The target is sulfite reductase from Thioclava, possibly a single domain of it.

Target sequence: MARAIPAQVVSANHLIEGDAIWFTGTGWCRSIAKAQVAETPEDAQVLLAQAQSGAEAARAVSLYLAEVAITPNGPRPTHFREIYRVRSHKTHPQLHEVS

Starting nanobody, numbered sequentially along the chain: QVQLVESGGGLVQAGGSLRLSCAVSGRTEDVSFTGWFRQAPGKEREFVAGIALRSGRTYVADSAKGRFTISRDNAKNSVYLQMDSLKPEDTALYYCAAIVLSSLPGGYRMPVTMYWGQGTQVTVSS

Folding the sequences together gives this model.
Amino acid sequence: MARAIPAQVVSANHLIEGDAIWFTGTGWCRSIAKAQVAETPEDAQVLLAQAQSGAEAARAVSLYLAEVAITPNGPRPTHFREIYRVRSHKTHPQLHEVS
Amino acid sequence: QVQLVESGGGLVQAGGSLRLSCAVSGRTEDVSFTGWFRQAPGKEREFVAGIALRSGRTYVADSAKGRFTISRDNAKNSVYLQMDSLKPEDTALYYCAAIVLSSLPGGYRMPVTMYWGQGTQVTVSS
């Protein structure tokens, strides 16, 4: 039986704010729904390498791969600790939204 | 636990070629991905090319596609970057990097460790 490989996203903590951030393929954001998904282990490795690039790489610390489920509304966490982490991120009006 | 040593940098004229080597030592069995990054003065570090060591699948950034080729020699624990049709814009310090993924009990996260070499300078003159 072919092994079902879980879809993964790259997550980290923001160096200064300390809150959860997810890699979008070009930058970092605070919405897991916008995270770039890797569907194979090889694609996850490339995504991690890409996350080490660019202007915002220095502001993302404690990088890890997290399993997600793919839904029509984007990737969603599957493990209860990741669900909690998504729920606990800051809720702010988008007055000066960071990218 | 993992060491990387780059070599093969130097001065070359535009249109020329160079081959960079990355020798990987230490706990090489833990390494899942080896790749090349570059950084020019005053610019952001940029992913250039990488290879997934289990499958051999390669990835090349758009800026280098068609000009650079990544390969490996498992017997020597080495990864190579063949750079052809070099342009002055390719001038940078080139770093080899290795990705090691850990498994935690329960398996819901895979923490990432990056190992970096010291870099090798590539200078392309017009």
């Amino acid at each position: 039986m072919a092994r079902a490989i879980p879809a993964q996203v790259v997550s980290a903590n923001h160096l200064i704010e300390g809150d959860a951030i997810w890699f979008t393929g070009t930058g970092w954001c605070r919405s897991i729904a916008k995270a770039q998904v890797a569907e194979t282990p090889e694609d996850a490795q490339v995504l991690l390498a890409q996350a080490q690039s660019g202007a915002e790489a220095a502001r993302a610390v404690s990088l890890y791969l997290a399993e997600v489920a793919i839904t029509p509304n984007g990737p969603r966490p599957t493990h209860f600790r990741e669900i909690y982490r998504v729920r606990s991120h800051k809720t702010h009006p988008q007055l000066h939204e960071v990218s | 636990q993992v060491q990387l040593v780059e070599s093969g940098g130097g001065l070359v004229q535009a249109g020329g070629s160079l081959r960079l080597s990355c020798a990987v030592s230490g706990r090489t069995e833990d390494v899942s991905f080896t790749g090349w990054f570059r950084q020019a003065p005053g610019k952001e570090r940029e992913f250039v090319a990488g290879i997934a060591l289990r499958s051999g699948r390669t990835y090349v950034a758009d800026s280098a596609k068609g000009r650079f080729t990544i390969s490996r020699d498992n017997a020597k624990n080495s990864v190579y970057l063949q750079m052809d049709s070099l342009k002055p814009e390719d001038t940078a310090l080139y770093y080899c990097a290795a990705i090691v993924l850990s498994s935690l009990p329960g398996g819901y996260r895979m923490p990432v460790t990056m190992y970096w070499g010291q870099g090798t300078q590539v200078t392309v003159s017009s």

All structures and outcomes here come from a predictive model rather than measurement, and real binding may differ.

The first round mutates the binder's phenylalanine 33 to asparagine in CDR1 and serine 55 to tyrosine in CDR2, and is predicted to be strongly deleterious. In the starting design, Phe33 rests against the target's helical Gln45 and Val46, and Ser55 against its Glu42. The variant cannot be placed reliably, so lost hydrophobic surface and added bulk are only possible explanations.

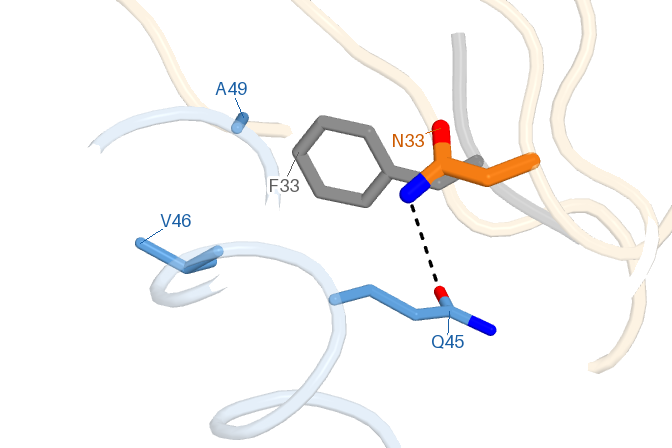
Phenylalanine 33 to asparagine near Gln45, Val46 and Ala49, with the old side chain in gray, the new one in orange and target residues in blue. In every panel, a dashed line is a polar contact in that particular model; the text goes by what most predictions agree on, which may be fewer bonds.

Phenylalanine 33 to leucine, paired with proline 111 to lysine in CDR3, is predicted to be deleterious. Leu33 still meets the target's Gln45 but no longer reaches Val46, and the binder's Ser32 loses its hydrogen bond to Gln45. Lys111 makes no lasting contact, where proline only grazed the target. Reduced coverage of the helix is a plausible cause.

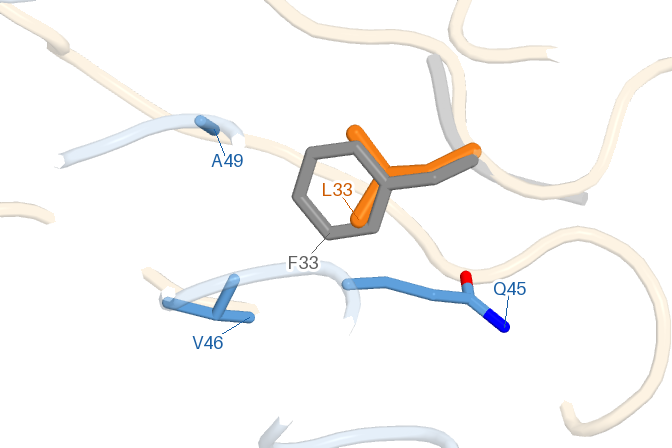
Phenylalanine 33 to leucine, with the target's Gln45, Val46 and Ala49.

Next come methionine 110 to glutamine and proline 111 to glutamate, both in CDR3, and the prediction is beneficial. Gln110 keeps the backbone hydrogen bond to the target's strand residue Leu65, and its amide adds one to the target's Gln8. Glu111 remains peripheral, while the binder's Tyr108 gains a backbone bond to the target's Glu67. Better pairing along the strand may explain the gain, and both mutations carry forward.

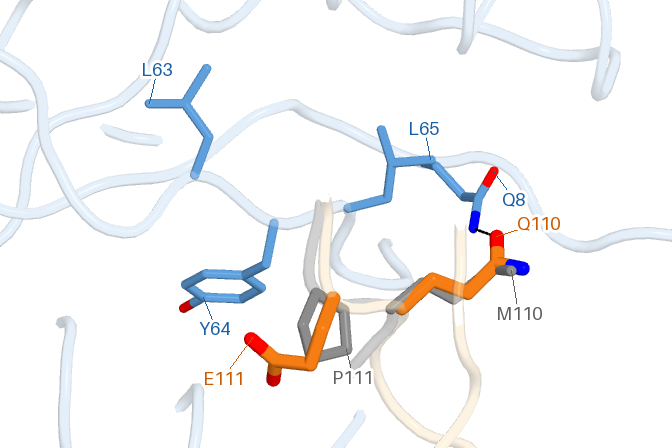
Methionine 110 to glutamine and proline 111 to glutamate, beside the target's Gln8, Leu63, Tyr64 and Leu65.

A round combining serine 55 to aspartate, glutamine 110 to asparagine and glutamate 111 to glutamine is predicted to be deleterious relative to the new best design so far. Asp55 replaces a hydrogen bond to the target's Glu42 with a nearby like charge. The shorter Asn110 misses the target's Gln8, and Gln111 makes no stable contact. Repulsion and lost reach could both contribute.

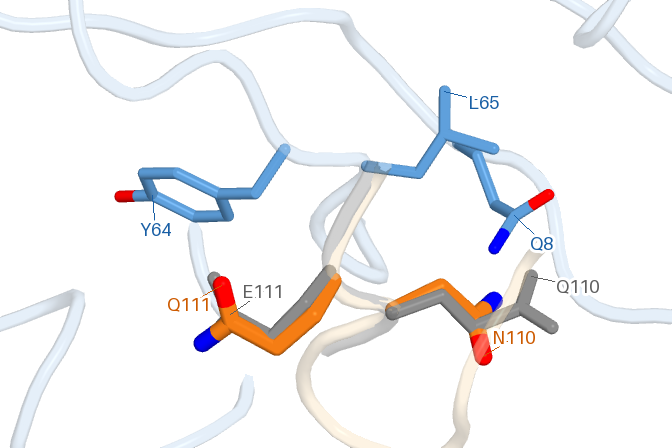
Glutamine 110 to asparagine and glutamate 111 to glutamine, near the target's Gln8, Tyr64 and Leu65.

For serine 55 to leucine, isoleucine 99 to threonine and glutamate 111 to alanine, the predicted effect is neutral. Leu55 lies against the target's Glu42 without hydrogen bonding, and the smaller Thr99 in CDR3 only brushes the target's Leu48. Ala111 stays marginal. A new salt bridge from the binder's Arg54 to Glu42 may offset the losses, but the best design so far is unchanged.

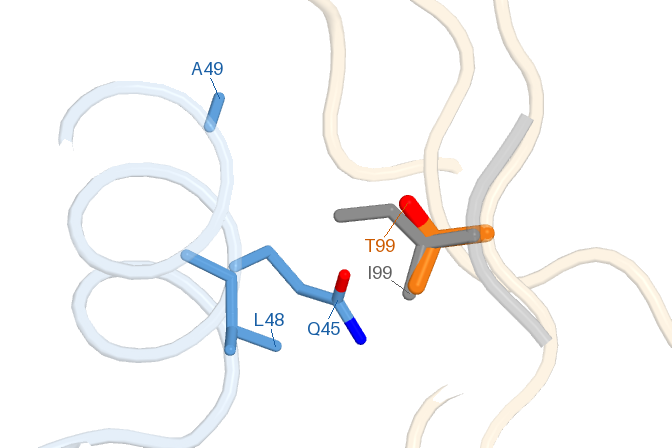
Isoleucine 99 to threonine, with the target's Gln45, Leu48 and Ala49.

Two CDR3 mutations, glycine 107 to threonine and methionine 114 to phenylalanine, are together predicted to be beneficial. Methionine lay against the target's Gln52, and the broader ring covers both Gln52 and the hydrophobic Leu48. The binder's framework Arg45 also gains a hydrogen bond to Gln52. Thr107 merely skims the target's Glu67, making the ring the likelier contributor, though it is not tested alone. Both are kept.

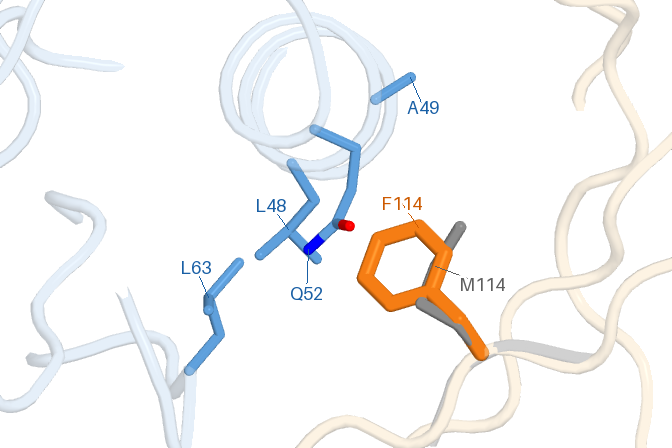
Methionine 114 to phenylalanine, among the target's Leu48, Ala49, Gln52 and Leu63.

Changing phenylalanine 33 to tyrosine and tyrosine 108 to asparagine is predicted to be deleterious. Tyr33 preserves the packing and adds a backbone hydrogen bond to the target's Gln45. Asn108 trades contact with the target's Arg81 and Glu82 for hydrogen bonds to its Glu67 and Thr78, while the binder's Ala52 leaves the target's Glu42. These contacts do not clearly explain the decline.

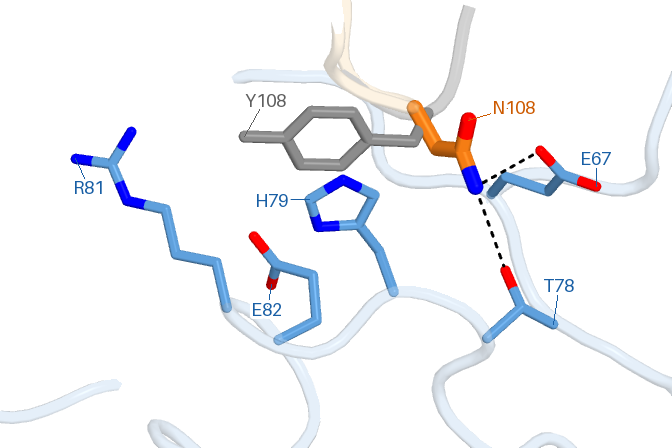
Tyrosine 108 to asparagine, near the target's Glu67, Thr78, His79, Arg81 and Glu82.

Phenylalanine 33 to tyrosine returns with tyrosine 59 to tryptophan and glutamine 110 to glycine, a combination predicted to be strongly deleterious. No dependable binding pose emerges. Tryptophan lacks the hydroxyl of CDR2's Tyr59, which hydrogen bonds to the target's Asp43, and may crowd that helix. Glycine removes the side chain that reached the target's Gln8 and could loosen CDR3.

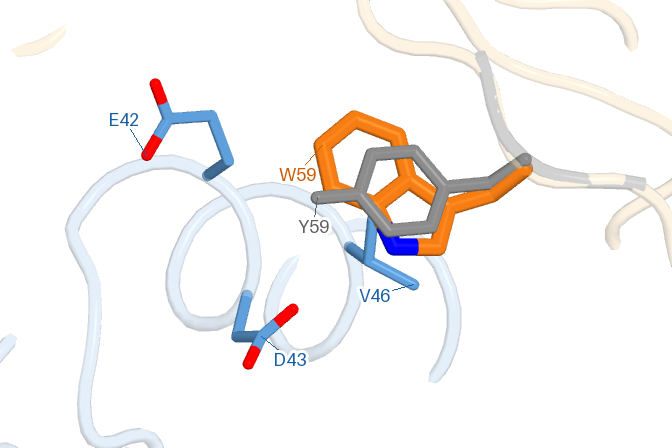
Tyrosine 59 to tryptophan, overlaid on the earlier design's pose, with the target's Glu42, Asp43 and Val46.

The next round makes serine 55 to threonine, tyrosine 59 to histidine and tyrosine 108 to glycine, and is predicted to be beneficial. Thr55 maintains the hydrogen bond to the target's Glu42, which also gains a salt bridge from the binder's Arg54. His59 retains only the contact with the target's Val46. Gly108 gives up its side-chain packing but keeps the backbone bond to the target's Glu67, suggesting that the ring is dispensable. All three mutations enter the best design so far.

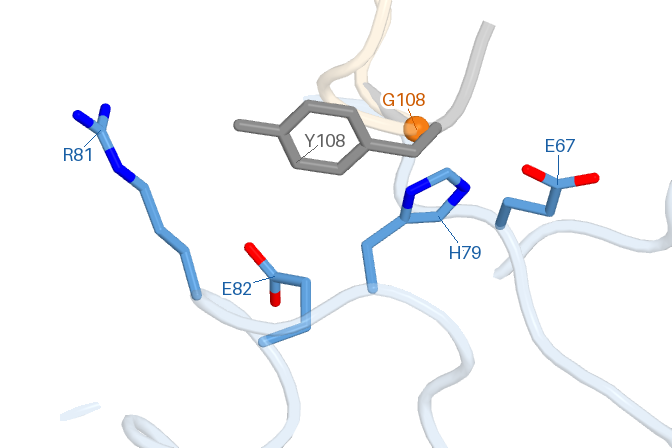
Tyrosine 108 to glycine, with the target's Glu67, His79, Arg81 and Glu82.

Arginine 57 to lysine in CDR2, with glycine 106 to asparagine in CDR3, is predicted to be neutral and is not adopted. Lys57 stays against the target's Glu42 but loses the salt bridge to Asp43, which therefore seems expendable. Asn106, like the glycine, hardly contacts the target's His79.

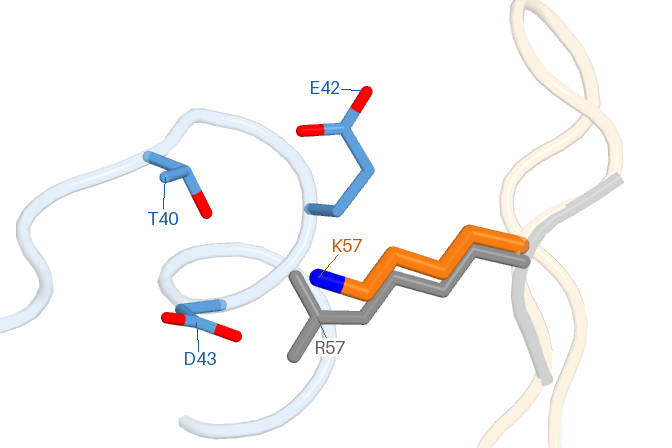
Arginine 57 to lysine, beside the target's Thr40, Glu42 and Asp43.

When arginine 57 to lysine is instead paired with serine 103 to proline, the prediction is again neutral. The bridge to the target's Asp43 disappears as before, and CDR3 position 103 has no persistent contact with either side chain. The binder's Gln110 also loses its bond to the target's Gln8, so that bond appears not to be essential.

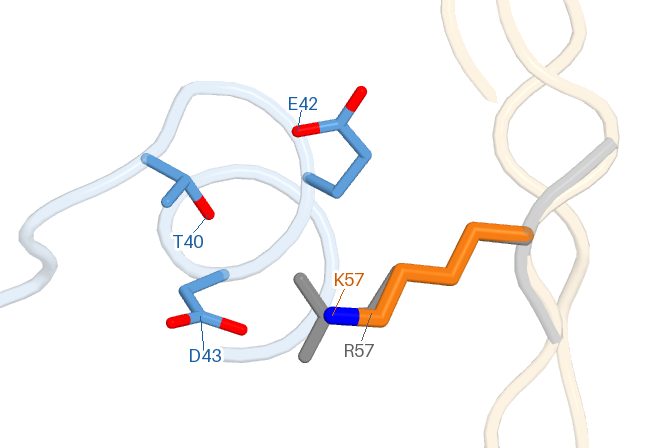
Arginine 57 to lysine in this variant, with the target's Thr40, Glu42 and Asp43.

Mutating arginine 54 to valine and arginine 109 to methionine is also predicted to be neutral. Val54 in CDR2 abandons the salt bridge to the target's Glu42. Met109 in CDR3 loses the bridge to the target's Glu82 and the hydrogen bond to Tyr64, but packs against Tyr64 and Arg81. Removing a positive charge near the target's Arg85 may compensate.

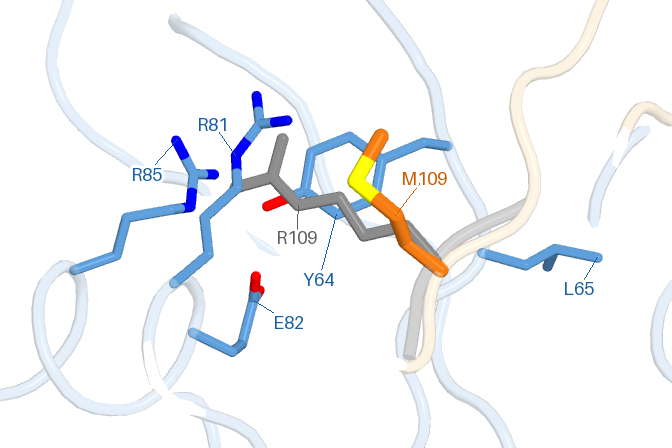
Arginine 109 to methionine, among the target's Tyr64, Leu65, Arg81, Glu82 and Arg85.

Arginine 109 to tryptophan with phenylalanine 114 to glutamine is predicted to be strongly deleterious. The model finds no convincing placement, so the new contacts are unknown. A rigid indole may fit poorly beside the target's Tyr64, where flexible arginine and methionine both sit, and polar glutamine may cover its Leu48 less well than phenylalanine.

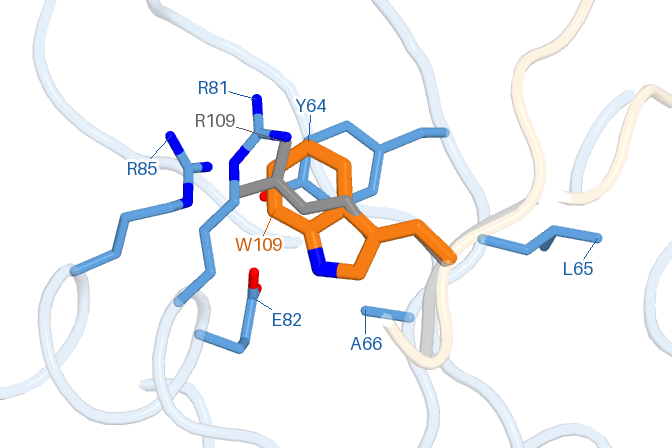
Arginine 109 to tryptophan, near the target's Tyr64, Arg81, Glu82 and Arg85.

A neutral result is predicted for arginine 57 to lysine, histidine 59 to tyrosine and valine 112 to alanine. This time Lys57 holds the bridge to the target's Asp43, and Tyr59 hydrogen bonds to Asp43 and the backbone of Glu42. In CDR3, Ala112 keeps the target's Leu48 and gains a backbone bond to Leu63, but loses packing with Leu63 and Tyr64. Gains and losses may cancel, and the best design so far stands.

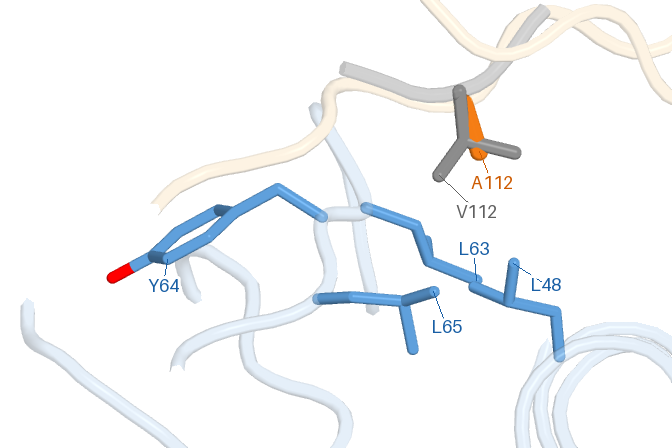
Valine 112 to alanine, with the target's Leu48, Leu63, Tyr64 and Leu65.

Serine 32 to tyrosine, threonine 55 to proline and arginine 109 to lysine are jointly predicted to be deleterious. Tyr32 in CDR1 remains at the fringe of the target's Gln45. Pro55 cannot hydrogen bond to the target's Glu42, and the binder's Arg54 loses its bridge there. Lys109 keeps only its packing with the target's Tyr64. Similar losses were tolerated separately, so their accumulation, or proline's constraint on CDR2, may be responsible.

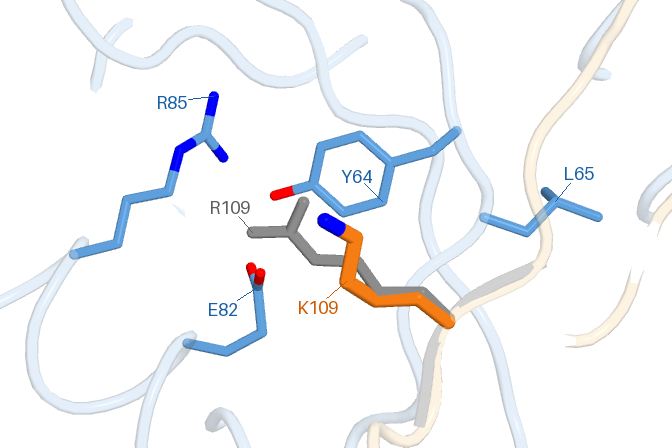
Arginine 109 to lysine, beside the target's Tyr64, Leu65, Glu82 and Arg85.

With glycine 108 to serine and valine 112 to isoleucine, the predicted effect is strongly deleterious. Ser108 preserves the backbone bond to the target's Glu67 and adds contact with His79. Ile112 extends valine's packing to the target's Leu65. The contacts do not account for the drop, though the larger isoleucine might strain a tight fit.

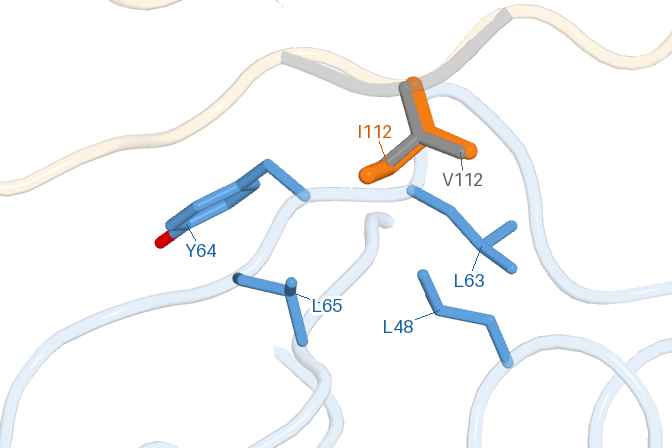
Valine 112 to isoleucine, among the target's Leu48, Leu63, Tyr64 and Leu65.

Phenylalanine 33 to isoleucine alongside alanine 52 to tyrosine is predicted to be strongly deleterious. Ile33 keeps the target's Gln45 but loses Val46 and Ala49. Tyr52 in CDR2 meets the target's Pro41 instead of Glu42, and the binder's Arg54 and Thr55 both lose Glu42 too. The bulky tyrosine may push CDR2 away from the helix.

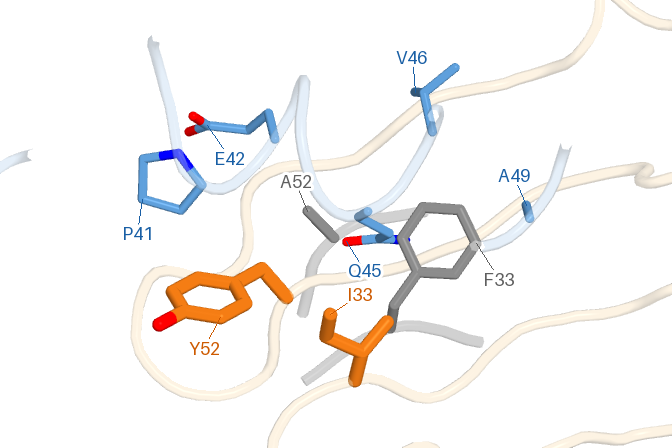
Phenylalanine 33 to isoleucine and alanine 52 to tyrosine, with the target's Pro41, Glu42, Gln45, Val46 and Ala49.

The best design overall comes from the ninth round and carries Thr55, His59, Thr107, Gly108, Gln110, Glu111 and Phe114. It is predicted to be a large improvement on the start, with a confidently modelled interface.

Final sequence: QVQLVESGGGLVQAGGSLRLSCAVSGRTEDVSFTGWFRQAPGKEREFVAGIALRTGRTHVADSAKGRFTISRDNAKNSVYLQMDSLKPEDTALYYCAAIVLSSLPGTGRQEVTFYWGQGTQVTVSS

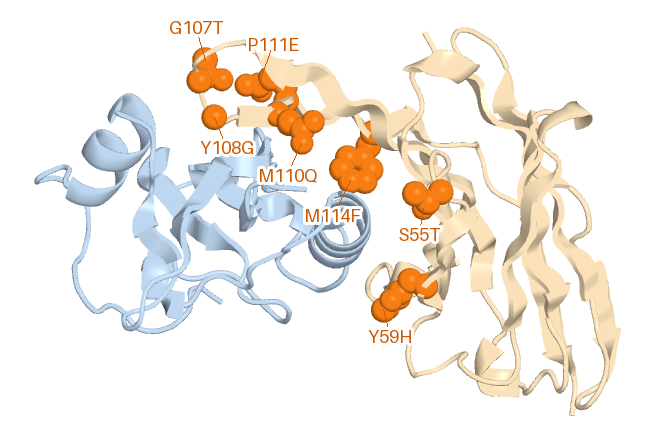
The final complex, with the target in pale blue, the binder in pale orange and side chains that differ from the start as orange spheres.

The predictions favor a binder that covers the target's helix from Glu42 to Gln52 and pairs CDR3 with the backbone at its Leu65 and Glu67. On the helix, they favor Phe33 over Gln45, Val46 and Ala49, and Phe114 over Leu48 and Gln52. The binder's framework Phe37, Glu44, Arg45 and Phe47, never varied, cover the helix end and following loop. Facing the target's acidic Glu42, the preferred CDR2 has a small residue at 52 and a small hydroxyl side chain at 55, with histidine or tyrosine at 59 against Val46.

In CDR3, the predictions favor glycine at 108, a long flexible arginine or methionine at 109, glutamine at 110 and a compact valine or alanine at 112. Individual salt bridges appear negotiable. The mutations to avoid are replacements of Phe33, bulky aromatics at 52, 55 or 109, tryptophan at 59, aspartate or proline at 55, and isoleucine at 112. Each appears only in combination with other mutations, so its individual cost remains an inference.